# Nanobody designs against a Cognatishimia globin

The nanobody covered a largely helical surface of a globin domain-containing protein from Cognatishimia, where charged side chains lay among hydrophobic ones and an exposed tyrosine.

Target sequence: MADLTKDEVKLIQDSYRGIKLQQGYLAEAFYRILFRNTPAARDLFPEEMSGQLEKFSDMLEFIVNNLSTPWLFTGKIKRLGRRHVNYNAEAEHYDLVGEALIQAVEDMAPRTLTDAEIAAWEKAYRGIASMMKDAAYTDAA

Starting nanobody: EVQLVESGGGLVQAGESLRLSCAASGSIFDIILMGWYRQPPGKQREGVAAINGDGVITYAESVKGRFAISKANAKNTVYLQMNSLRPEDTAVYYCKVVNSDGAYWGQGTQVTVSS

Computed backbone of the complex, before any changes:
Amino acid sequence: MADLTKDEVKLIQDSYRGIKLQQGYLAEAFYRILFRNTPAARDLFPEEMSGQLEKFSDMLEFIVNNLSTPWLFTGKIKRLGRRHVNYNAEAEHYDLVGEALIQAVEDMAPRTLTDAEIAAWEKAYRGIASMMKDAAYTDAA
Amino acid sequence: EVQLVESGGGLVQAGESLRLSCAASGSIFDIILMGWYRQPPGKQREGVAAINGDGVITYAESVKGRFAISKANAKNTVYLQMNSLRPEDTAVYYCKVVNSDGAYWGQGTQVTVSS
Repeated sequence: MADLTKDEVKLIQDSYRGIKLQQGYLAEAFYRILFRNTPAARDLFPEEMSGQLEKFSDMLEFIVNNLSTPWLFTGKIKRLGRRHVNYNAEAEHYDLVGEALIQAVEDMAPRTLTDAEIAAWEKAYRGIASMMKDAAYTDAA
Repeated sequence: EVQLVESGGGLVQAGESLRLSCAASGSIFDIILMGWYRQPPGKQREGVAAINGDGVITYAESVKGRFAISKANAKNTVYLQMNSLRPEDTAVYYCKVVNSDGAYWGQGTQVTVSS
């Protein structure tokens, strides 16, 4: 996990709380941005997305609430990374996912996020993505 | 691109009602969310109420039971009925639309509630 400072954790958690008041529409925004930017990704997901939106929202909330205690979600993240290999996810696709997530966060926020807030979200995502890539591509046998 | 026009704000006494409207035009397809936000004096903008493309509605806890959001799909217009207004509801109220291209905001309409 990237070394998030206490201030960076607070920036993420405070901005997430403002977004969450919109009932987690962040997941819908994320997937629509992802599929617009990377149309081929749509084929990796079921036609009915309600289950996928719920899983994304639950995982995101769990991670954000536990950013100060990353060992609580590391195992879940590594399992998720291994399952993405089974869906033909490539390491470069994590950058596209990250771009879609950050844009969704900015779009769903009730105000313009500061550069520090955006950087904190990007840093947290890079840490998560690194864990997933390491589990997918170094532990696979 | 999406253009939003709010109307319906004004000065009212505590306990009275107002109805805001927001008409969306332009590239108005693939709407993820339409909603109302407010910026009280000296505070950051905050969410008030929103409705998504499937008709799922959310409210900030402070307005639940007093405010009602609705939309007229044929007009791409969203409404906020504000009942039992309180002085702390005083704010500039903004309409917001989010689609896959981004977030779009109206110019804002002032609501002032006198005690």

Residues are numbered sequentially along each chain, without an antibody numbering scheme. All structures and effects came from computation, not experiment. Each design changed the nanobody and was compared with the template, the best design up to that point.

## I32T and I57V

Ile32 in CDR1 rested against the target's Glu28, Ala29 and Arg32, while Ile57 in CDR2 grazed its Tyr25. Carrying both changes, the binder formed a weaker predicted interaction than the template. It could not be placed reliably; the smaller, polar threonine may have covered that helix poorly.

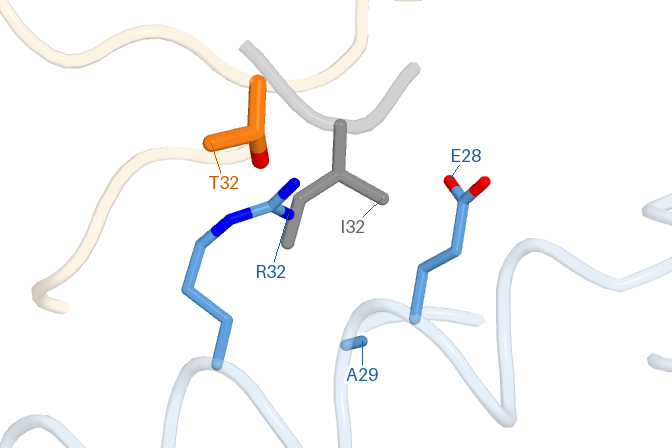
I32T beside the target's Glu28, Ala29 and Arg32, with the old side chain gray, the new one orange and target residues blue. Here and below, any dashes link polar atoms that lie close in one sampled model; only those that persist from model to model count as bonds in the text.

## A50I and S100G

Ala50 in CDR2 brushed the target's Gln22 and Tyr25. Ser100 in CDR3 lay against the target's Arg32 and made a backbone hydrogen bond to Arg36. Predicted affinity decreased relative to the template. The binding position was uncertain, and glycine may have loosened CDR3.

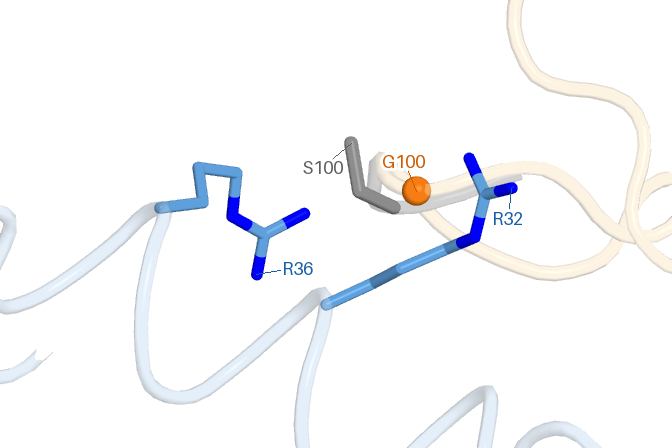
S100G with the target's Arg32 and Arg36.

## N52F and G102D

Asn52 in CDR2 leaned on the target's Tyr25, and Gly102 in CDR3 just reached its Asp107. With these changes, the modelled binder appeared to bind less tightly. No dependable arrangement emerged, though an aspartate near Asp107 could have been repelled.

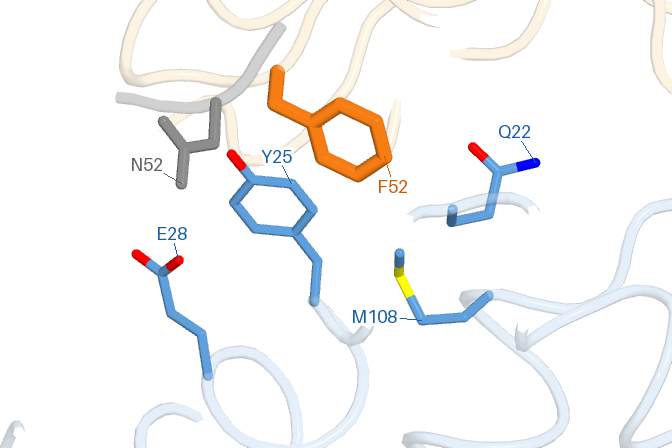
N52F with the target's Gln22, Tyr25, Glu28 and Met108.

## K96S and D101E

In CDR3, Lys96 hydrogen-bonded to the target's backbone at Asp107 and Ala109, and Asp101 formed a salt bridge with its Arg36. This design underperformed the template in prediction. Its placement was unresolved, but serine was probably too short to replace lysine's bonds.

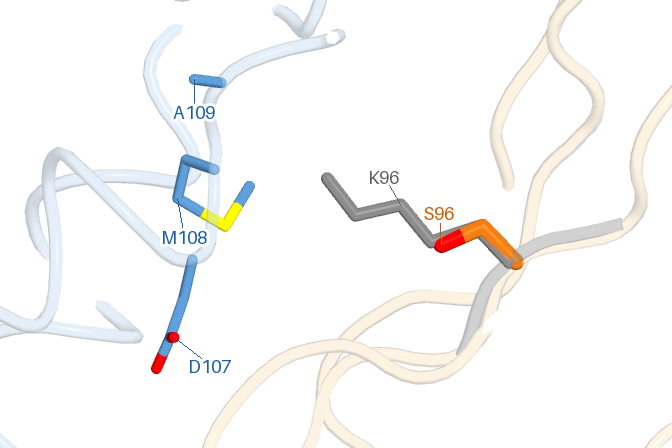
K96S laid onto the template's pose, with the target's Asp107, Met108 and Ala109.

## I57V and G102Y

Ile57 and Gly102 made only glancing contact with the target's Tyr25 and Asp107, respectively. Once both were changed, computed affinity fell. The model found no convincing fit, and such faint original contacts did not explain why.

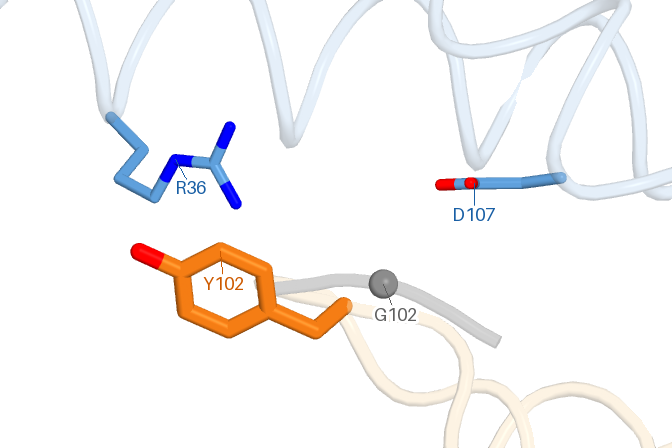
G102Y with the target's Arg36 and Asp107.

## I28T and S100P

Ile28 in CDR1 had no lasting target contact, whereas Ser100 met the target's Arg32 and Arg36. The changed binder formed a stronger predicted interaction and became the template.

Thr28 remained clear of the target, and Pro100 settled against its Arg36. The binder's Asp30 gained a salt bridge with the target's Arg32, while its Tyr37 and Ala50 backbone gained hydrogen bonds to the target's Gln22 and Tyr25, respectively. Proline may have stiffened CDR3 in a useful shape, although neither change was tested alone.

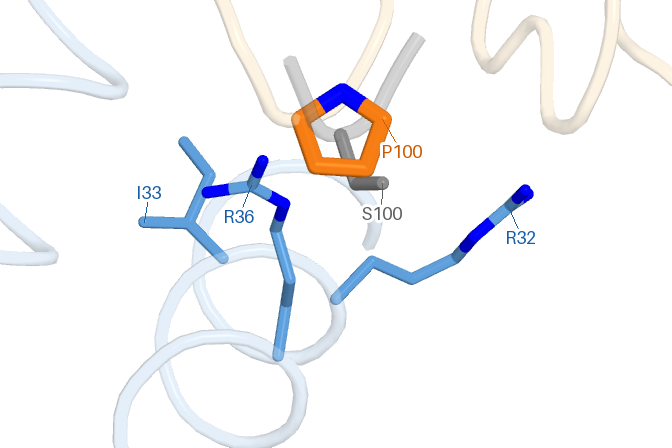
S100P with the target's Arg32, Ile33 and Arg36.

## Y59W and G102D

Tyr59 in CDR2 skimmed the target's Leu21, and Gly102 sat at the edge of its Asp107. Computed affinity decreased against the template. Trp59 still only skimmed Leu21, while Asp102 brought a negative charge close to Asp107. That repulsion may have outweighed a new backbone hydrogen bond from the binder's Asp101 to the target's Gln103.

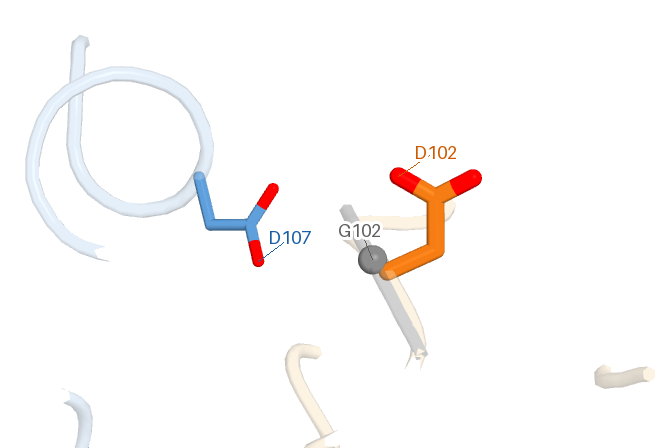
G102D with the target's Asp107.

## Y59V and G102R

The same binder residues, marginal neighbors of the target's Leu21 and Asp107, were changed differently. This design appeared to bind more tightly in the model and was carried forward.

Val59 made no persistent contact, and Arg102 lightly touched the target's Gln103 and Asp107. Hydrogen bonds appeared from the binder's Thr58 to the target's Tyr25, and from its Asp101 backbone to the target's Gln103. A positive charge plausibly suited Asp107, but no salt bridge was seen and Val59 may have contributed.

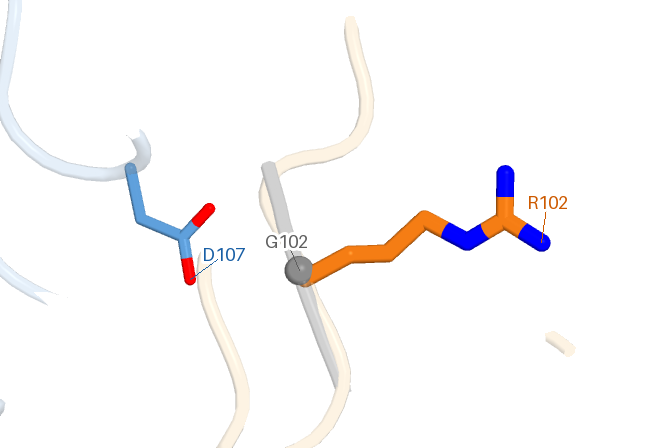
G102R with the target's Asp107.

## I32T and I51T

Ile32 covered the target's Glu28, Ala29 and Arg32, and Ile51 in CDR2 grazed its Tyr25. The design was predicted to underperform the template by a wide margin. It had no trustworthy placement. Threonine may again have covered the helix poorly, or weakened the nanobody's core at position 51.

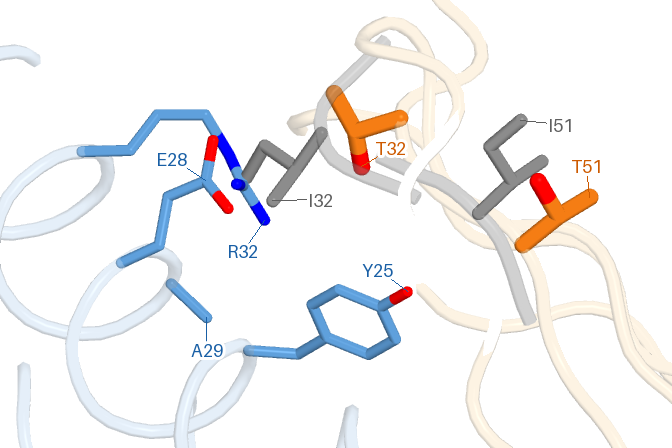
I32T and I51T with the target's Tyr25, Glu28, Ala29 and Arg32.

## T58I and P100L

Thr58 in CDR2 touched the target's Leu21 and Tyr25, hydrogen-bonding to the tyrosine through both backbone and side chain. Pro100 rested on the target's Arg36, with backbone hydrogen bonds to it and Gln103. With both replaced, predicted affinity fell sharply. The complex was poorly defined; losing threonine's hydroxyl, proline's rigidity or both could have been responsible.

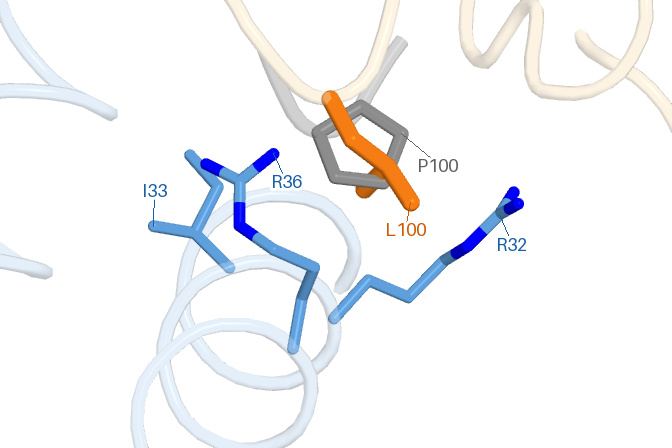
P100L with the target's Arg32, Ile33 and Arg36.

## I32F and A50F

Ile32 lay across the target's Glu28, Ala29 and Arg32, while Ala50 met its Tyr25 through close contact and a backbone hydrogen bond. Carrying two new phenylalanines, the binder formed a stronger predicted interaction and became the template.

Phe32 kept the same partners. Phe50 kept its hold on Tyr25 and also reached the target's Leu21 and Gln22. The binder's Tyr37 gained a hydrogen bond to the target's Met108 backbone. The binder's Asp30 lost a backbone bond to the target's Arg32, and its Asp54 no longer sat near the target's like-charged Glu28. The broad rings probably filled the interface better, though their separate effects were unknown.

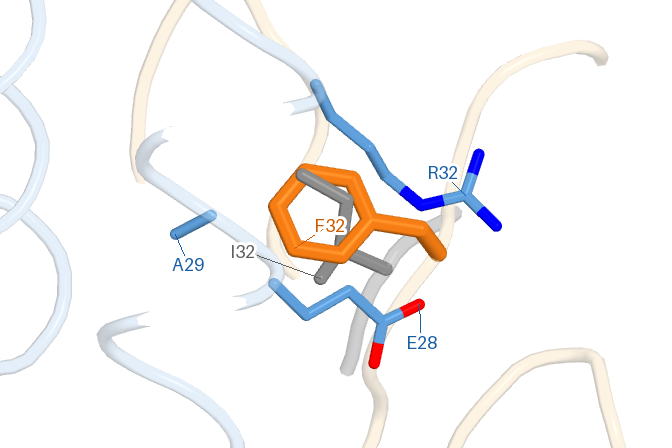
I32F with the target's Glu28, Ala29 and Arg32.

## N52I and T58L

Asn52 touched the target's Tyr25 and hydrogen-bonded to its Glu28; Thr58 lay against its Leu21 and hydrogen-bonded to Tyr25. Predicted affinity decreased steeply. No reliable complex emerged, perhaps because neither hydrophobic replacement could make side-chain hydrogen bonds.

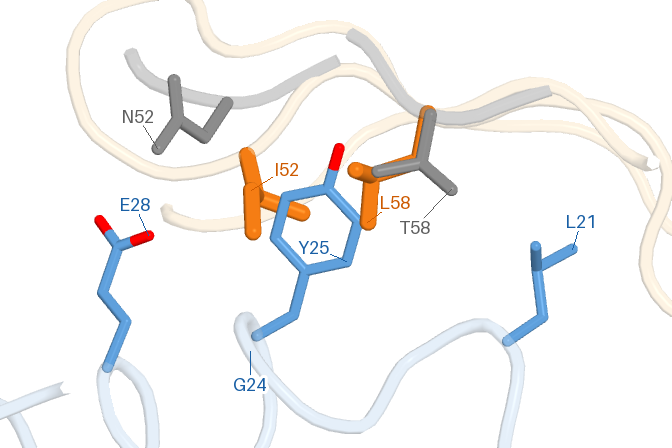
T58L and N52I laid onto the template's pose, with the target's Leu21, Gly24, Tyr25 and Glu28.

## F50L and A103V

Phe50 spanned the target's Leu21, Gln22 and Tyr25, and Ala103 in CDR3 sat against its Asp107. The modelled binder appeared to bind far less tightly. Its position was uncertain; leucine may have covered less surface, or valine may have crowded Asp107.

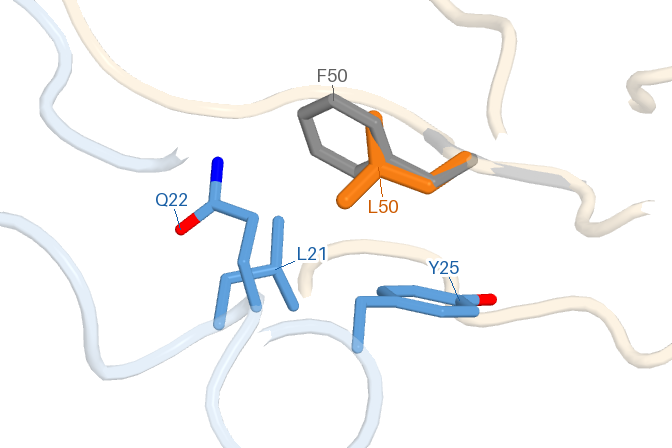
F50L laid onto the template's pose, with the target's Leu21, Gln22 and Tyr25.

## F32A and F50M

Phe32 covered the target's Glu28, Ala29 and Arg32, and Phe50 its Leu21, Gln22 and Tyr25. This design fell far short of the template in prediction. It could not be docked convincingly, consistent with the loss of both broad aromatic surfaces.

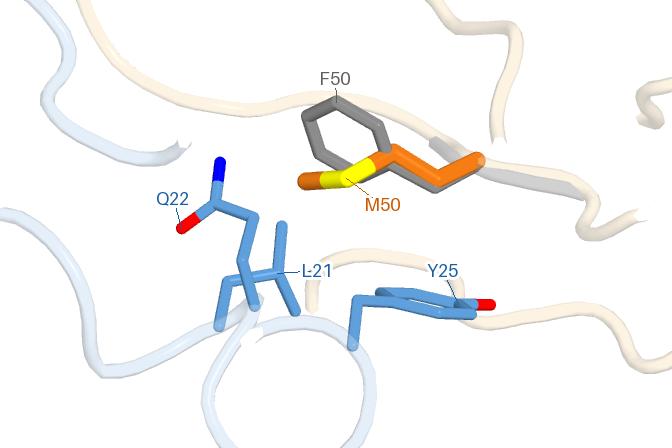
F50M laid onto the template's pose, with the target's Leu21, Gln22 and Tyr25.

## F50L and K96R

Phe50 lay against the target's Leu21, Gln22 and Tyr25, while Lys96 hydrogen-bonded to its backbone at Asp107, Met108 and Ala109. With these changes, computed affinity dropped greatly. Leu50 retained Gln22 and Tyr25 but missed Leu21. Arg96 and the binder's Tyr37 both lacked the bond to Met108. Leucine seemed too small to span its patch, and arginine may have fitted the backbone less well than lysine.

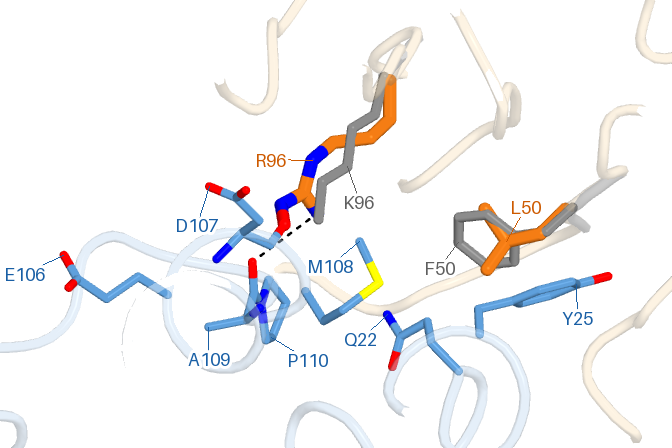
K96R and F50L with the target's Gln22, Tyr25, Glu106, Asp107, Met108, Ala109 and Pro110.

## The resulting nanobody

The best design carried I28T, I32F, A50F, Y59V, S100P and G102R. It was predicted to bind far better than the starting nanobody, with moderate confidence in its interface.

Final sequence: EVQLVESGGGLVQAGESLRLSCAASGSTFDIFLMGWYRQPPGKQREGVAFINGDGVITVAESVKGRFAISKANAKNTVYLQMNSLRPEDTAVYYCKVVNPDRAYWGQGTQVTVSS

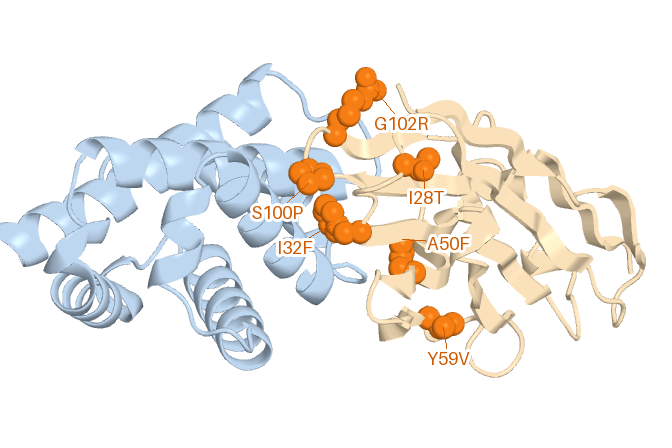
The final complex, with the target pale blue, the binder pale orange and side chains that differ from the start as orange spheres.

## What the target favored

Changes came in pairs, so preferences at single positions are inferences. The predictions favored aromatic rings at binder position 32, over the target's Glu28, Ala29 and Arg32, and at position 50, across its Leu21, Gln22 and Tyr25. Beside that patch, they favored the binder's small polar Asn52 and Thr58, which hydrogen-bonded to the target's Glu28 and Tyr25.

In CDR3, they favored Lys96 against the target's backbone from Asp107 to Ala109, rigid Pro100 and acidic Asp101 at its Arg36, and Arg102 and small Ala103 near its Asp107. The binder's Leu33, Tyr37, Val56, Val98 and Trp105 also supported the interface but were never varied.

The predictions argued against small or polar side chains at binder position 32, aliphatic ones at 50, hydrophobic replacements at 52 and 58, replacing Lys96, and a negative charge at 102.